Biochemist: What is the target, and where does the binder sit?

Structural biologist: It is an ACT domain-containing protein from Gudongella, possibly just one domain of it. The binder, a nanobody, is modeled against a site made mostly of strands, with some helix and loop.

Biochemist: The target sequence is: MTKTLHAMVKNGPESLMRITGLMKRRGCEVKSLRLELDEDSSMSTLVITLGANDDEMDNIIMQMRRFQDVFQLIEKYN

The starting nanobody is: EVQLVESGGGLVQPGGSLRLSCAASGRTFSILGMGWFRQAPGKGRELVASIYSENGKTYYPDSVEGRFTISRDNAKRMVYLQMNSLRAEDTAVYYCAAAVLNEGSPYWNYWGQGTQVTVSS

Predicted structure:
């Protein structure tokens, strides 16, 4: 399964480290990743496209939603 | 398309309170988040509160944490900013903003006209 996730995150580099660490630990495929600072809010938008089986995808998304620095997570299929 | 209209700005004494309102119209179900920004003369625009539709999480910078509260009423399509313990440095034009996901554009891509808040003796 492939999904594109759009996240609003605080502390972009630290959030990215936690998120990519999670993905490495779960062995999921990272197909693309983009982090952009929003200068007006000092928060960042993360767009990441993942490949994983259905159960792993659900677990990854659920764990990302629990991170304190992740304020929004929107799922899209590719 | 989303339209935002602020109200509730005015003159208030230091230590006072003020409640700003933002009425949203148009395709409001597309809104991912609502925020309040402020801009003082000669300064950049800064976020002072945001609330996200998915989970209701809120964010405040340290400068206003504990003094400002964002809330929403989805039935009325309203977002509010309660400002308590106001200080002279809170004087600014306050803007309501909305985020609708649109690739290639800034996250905050719809804005109101602004409402003036002045904190003075």

How should I read the results?

Structural biologist: Every structure and every verdict on binding comes from a computed model of the interface, with nothing measured. Numbering is sequential along each chain, without an antibody scheme. Each step mutates the template, meaning the best design so far, and is compared with it.

Biochemist: What does T58A do, in the binder's CDR2?

Structural biologist: T58 only grazes target F71, yet computed binding goes down, and the variant cannot be placed reliably. So faint a contact doesn't explain the loss.

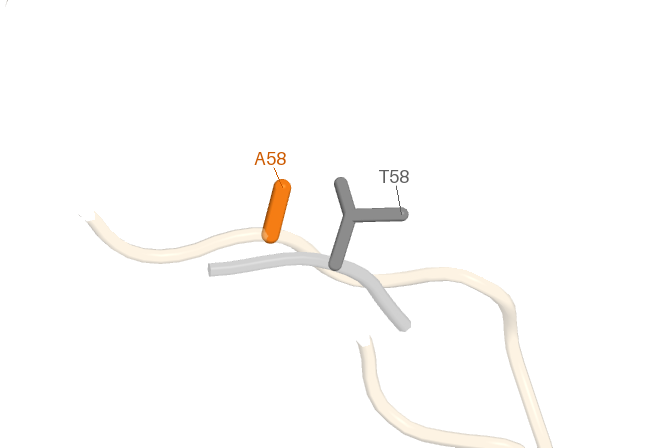
T58A, with the old side chain gray and the new one orange; target residues, blue in close-ups, are too distant to appear here. In every panel, a dashed line is a polar contact in that particular model; some don't hold up in repeat predictions, and the text doesn't count them.

Biochemist: And P106I, in CDR3?

Structural biologist: P106 has no consistent contact with the target. Predicted affinity increases, and this becomes the template. I106 packs against target A7, M8 and Q72 and makes a backbone hydrogen bond to T45. Isoleucine probably helps by supplying a larger nonpolar side chain and the backbone NH that proline lacks.

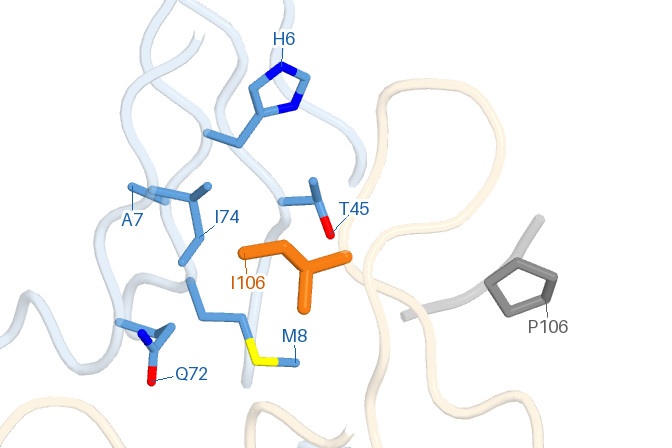
P106I among target H6, A7, M8, T45, Q72 and I74, with the old binder laid onto the new pose.

Biochemist: What about L32D with T58L?

Structural biologist: L32, in CDR1, rests on target Q72 and I74, while T58 skims F71. The pair is far inferior by the score, with no dependable pose. A charge beside nonpolar I74 could be costly, but either mutation may be responsible.

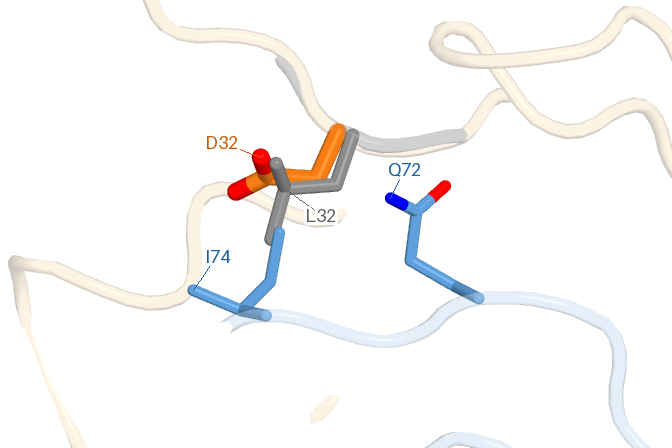
L32D beside target Q72 and I74, with the variant laid onto the earlier pose.

Biochemist: How does Y59L fare?

Structural biologist: Y59, in CDR2, lies against target S42, M43 and F71. The variant is much less likely to bind, by the model, and its placement is uncertain. Leucine presumably cannot cover this patch as a flat ring does.

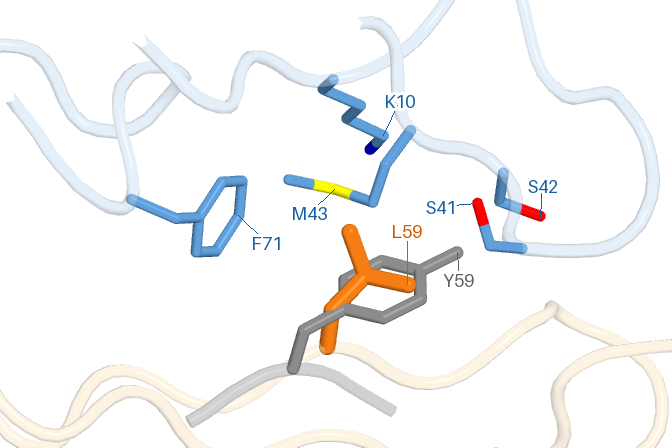
Y59L with target K10, S41, S42, M43 and F71.

Biochemist: And K57R, in the same loop?

Structural biologist: K57 hydrogen-bonds to the target backbone at R65, F67 and V70 and leans on F71. Computed binding is about unchanged, so the template keeps lysine. Arginine retains all of these but the R65 bond, suggesting that either long, positive donor suits the backbone carbonyls.

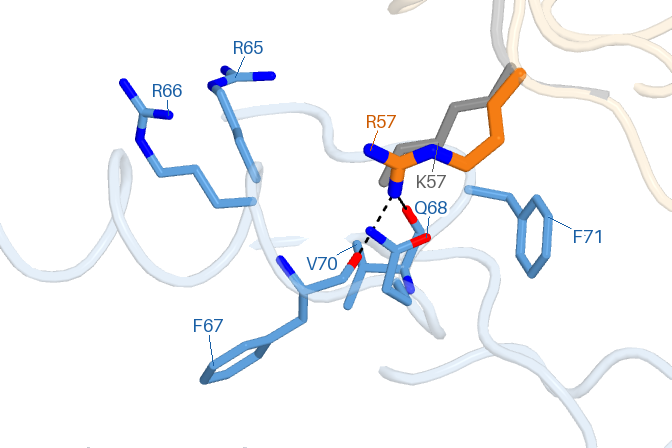
K57R with target R65, F67, V70 and F71.

Biochemist: What happens with Y59T?

Structural biologist: This again replaces the ring over target S42, M43 and F71. Predicted affinity decreases sharply, and no trustworthy pose emerges. A hydroxyl on a short side chain apparently cannot stand in for tyrosine either.

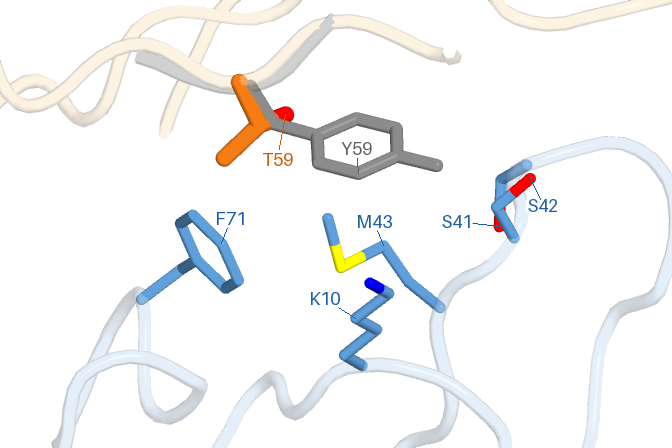
Y59T near target S42, M43 and F71, with the variant laid onto the earlier pose.

Biochemist: And S53L?

Structural biologist: S53, in CDR2, hydrogen-bonds to target Q72. The variant underperforms badly in silico and has no clear pose. Leucine cannot make that side-chain bond and may crowd the loop.

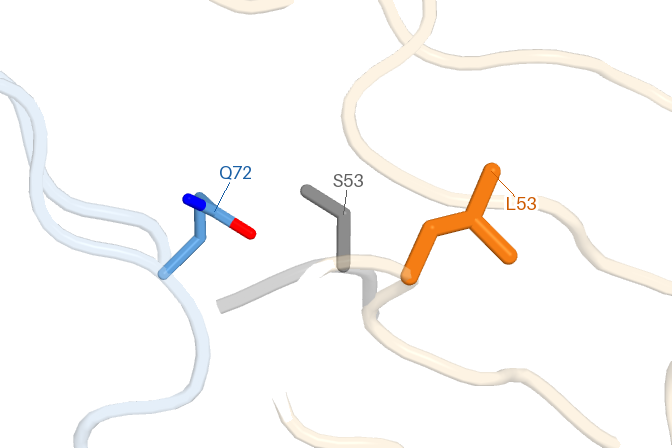
S53L beside target Q72, with the variant laid onto the earlier pose.

Biochemist: What does W108F do in CDR3?

Structural biologist: W108 sits against target S41. Computed binding goes down. F108 still reaches S41, but binder S53 loses its bond to target Q72, and I106 its contact with A7, while other contacts form. The smaller ring may shift how the binder is seated, though the contacts give no clear cause.

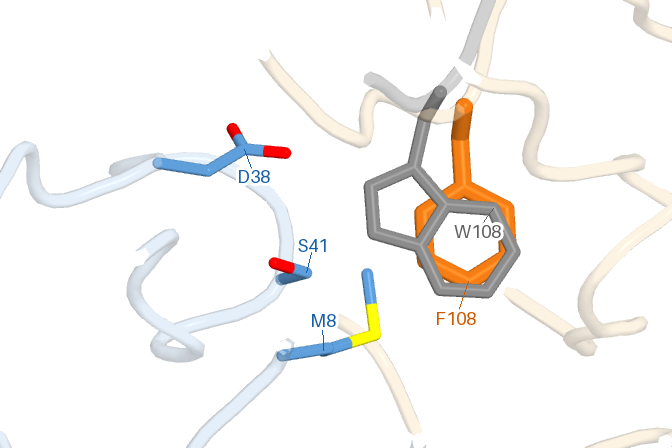
W108F with target M8, D38 and S41.

Biochemist: What about G104S and S105G in one step?

Structural biologist: In CDR3, the G104 backbone hydrogen-bonds to target H6 and R34, and S105 bonds to R34. The pair is far superior by the score and joins the template. S104 keeps the backbone bond to R34, while G105 just brushes target H6, R34, T45 and V47. Binder Y107 gains a bond to R34 and packing against T45. Glycine may let the loop settle closer, but this step doesn't separate the two mutations.

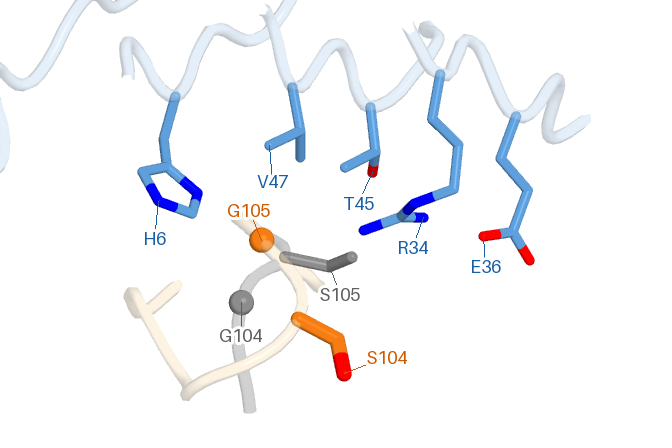
G104S and S105G with target H6, R34, E36, T45 and V47.

Biochemist: And G105F on that template?

Structural biologist: G105 has only those light contacts. Predicted affinity decreases steeply. F105 packs against target R34 and V47, but binder S104 loses its bond to R34, and I106 comes away from H6 and A7. The ring probably props the loop off the strands.

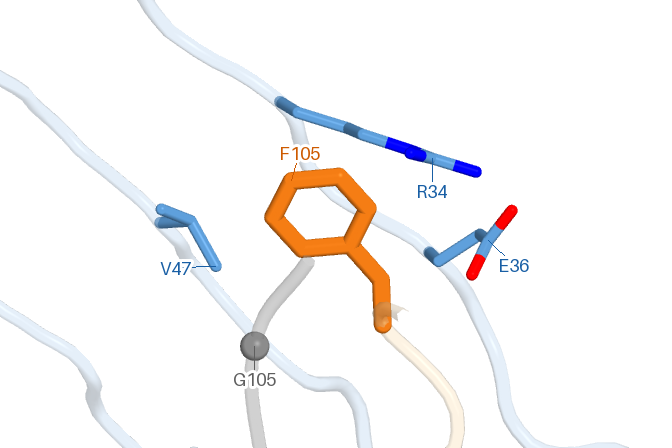
G105F with target R34, E36 and V47, with the old binder laid onto the new pose.

Biochemist: How about Y52S with Y59I?

Structural biologist: Y52, in CDR2, covers target M8 and F71. Y59 now touches K10, S42, M43 and F71, and hydrogen-bonds to S42. The variant underperforms in silico. Both new residues still touch F71, I59 keeps K10 and S52 bonds to Q72, but their contacts with M8, S42 and M43 vanish. Lost aromatic surface is a plausible cause, with each mutation's share unknown.

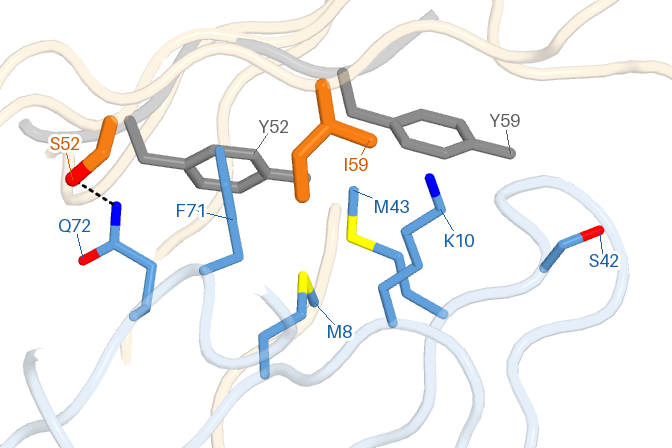
Y52S and Y59I with target M8, K10, S42, M43, F71 and Q72.

Biochemist: And Y52R alone?

Structural biologist: Here too the starting point is tyrosine on target M8 and F71. By the model, the variant is far less likely to bind. R52 touches F71 and bonds to its backbone, but leaves M8 and comes near target R65, which probably repels it. Binder framework residue L47 also loses its hold on D40 and S41.

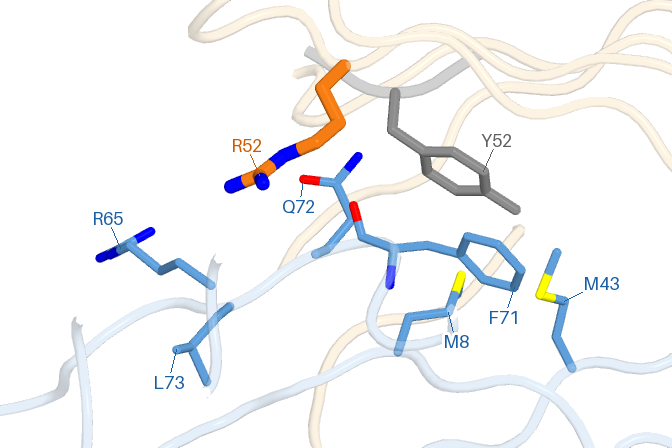
Y52R with target M8, M43, R65, F71, Q72 and L73.

Biochemist: What comes of K57V with T58Y?

Structural biologist: K57 bonds to the target backbone at F67 and V70 and lies along F71, which T58 hardly reaches. Computed binding goes down a long way, leaving no reliable pose. Valine cannot make lysine's bonds, though every variant changing T58 has also lost ground, so both may contribute.

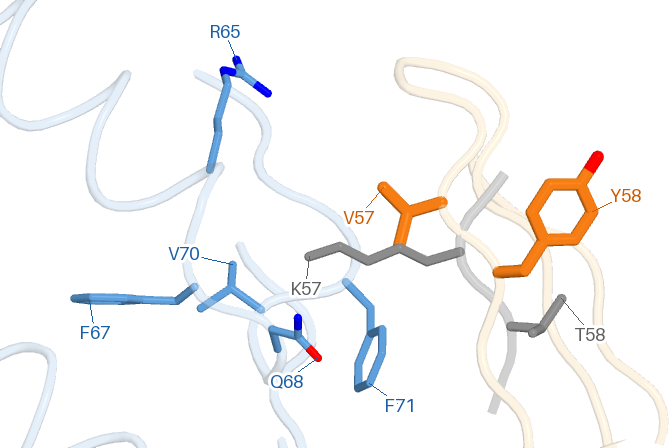
K57V and T58Y with target R65, F67, Q68, V70 and F71.

Biochemist: And G105S with I106P?

Structural biologist: G105 skims the strands, while I106 contacts target H6, A7, M8 and Q72 and bonds through its backbone to T45. Restoring both starting residues is far inferior by the score, and the pose is unresolved. S104 is still present, so it seems insufficient by itself.

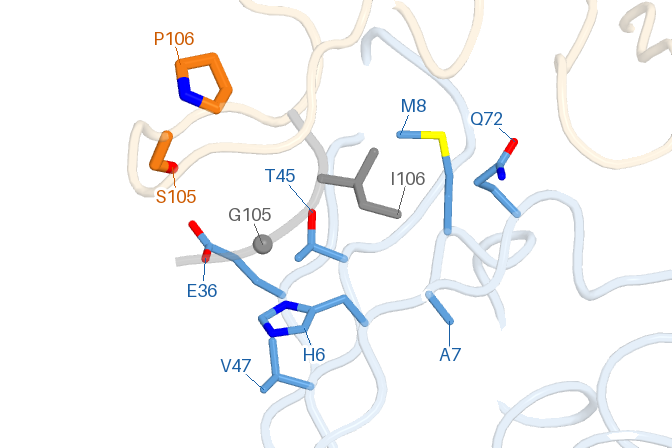
G105S and I106P near target H6, A7, M8, T45 and Q72, with the variant laid onto the earlier pose.

Biochemist: What about E54D with S104G?

Structural biologist: E54, in CDR2, packs and forms a salt bridge with target R65, and hydrogen-bonds to Q72 and the L73 backbone. The S104 backbone bonds to R34. Predicted affinity holds roughly level, and the template stays. D54 keeps the salt bridge and contact with Q72, and G104 keeps the R34 bond. That hints that G105 mattered more than S104 in their shared gain.

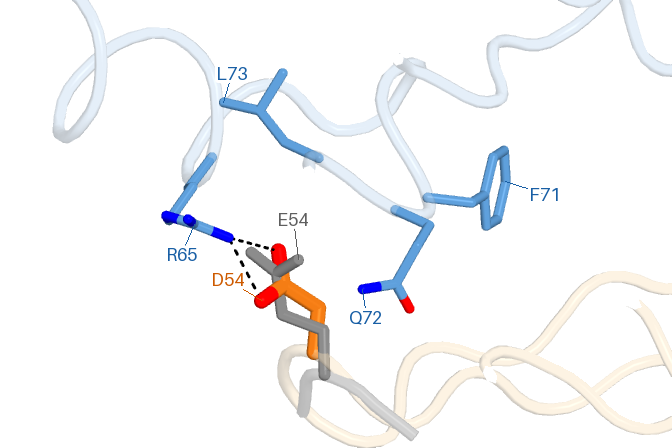
E54D with target R65, F71, Q72 and L73.

Biochemist: And Y52F?

Structural biologist: Y52 rests on target M8 and F71. The variant outperforms the template in silico and replaces it. F52 keeps both contacts and adds M43 and Q72, although binder K57 and W108 lose some packing. Without the hydroxyl, the ring probably fits this largely nonpolar patch better.

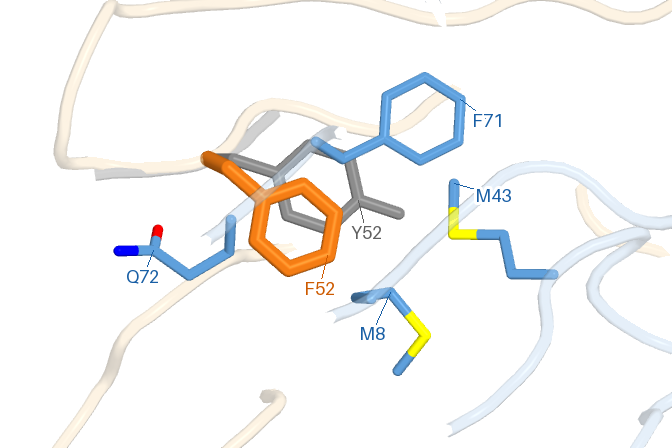
Y52F with target M8, M43, F71 and Q72.

Biochemist: What does L32T do?

Structural biologist: L32 lies against target Q72 and I74. Computed binding goes down sharply, even though T32 still touches I74 and adds hydrogen bonds to Q72. Those bonds, which compete with water, may not repay the loss of leucine's nonpolar bulk. That would also fit the variant carrying L32D.

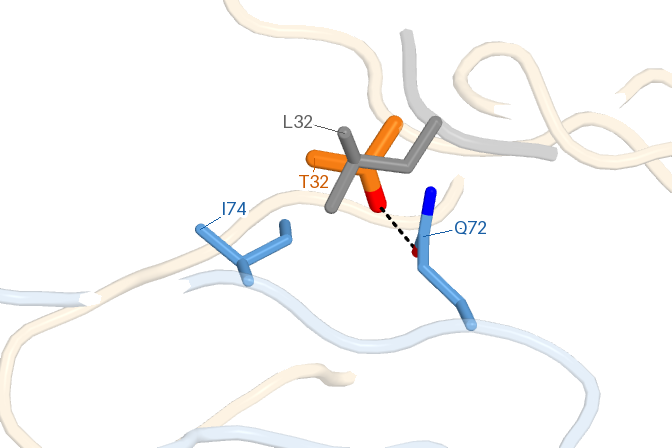
L32T beside target Q72 and I74.

Biochemist: Where does that leave the design?

Structural biologist: The best design carries Y52F, G104S, S105G and P106I. It is far superior to the start by the score, and its interface is predicted with confidence. Its sequence is: EVQLVESGGGLVQPGGSLRLSCAASGRTFSILGMGWFRQAPGKGRELVASIFSENGKTYYPDSVEGRFTISRDNAKRMVYLQMNSLRAEDTAVYYCAAAVLNESGIYWNYWGQGTQVTVSS

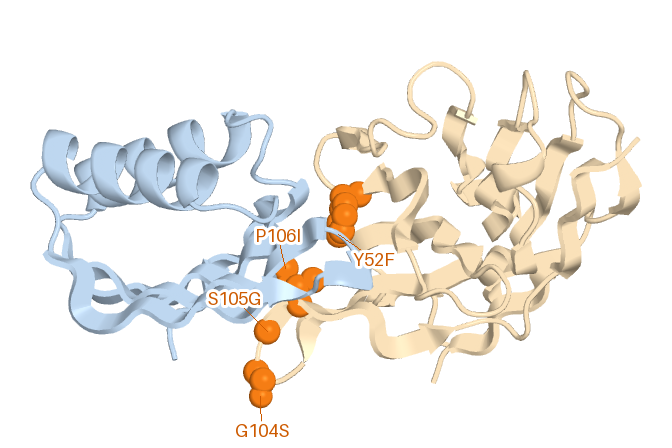
The whole final complex, with the target pale blue, the binder pale orange and the side chains that differ from the start as orange spheres.

Biochemist: So what does this target want from a binder?

Structural biologist: The predictions favor nonpolar cover over target M8, M43, F71 and I74. On the binder, that means aromatic rings at 52 and 59, preferably phenylalanine at 52, with leucine at 32 and isoleucine at 106. They also favor glycine at 105, in a loop that brings Y107 against target R34, E36 and T45.

Polar contacts surround this core: an acid at binder 54 for target R65, a long positive donor at 57 for the target backbone, and the backbone of 104 for R34. Conservative swaps appear tolerated at all three. Framework F37, R45 and L47 hold the target around D40 and S41, though no step tests them.

The predictions disfavor bulk at binder 53 or 105, positive charge at 52, nonaromatic residues at 59, short polar ones at 32, proline at 106, a smaller ring at 108 and replacing T58.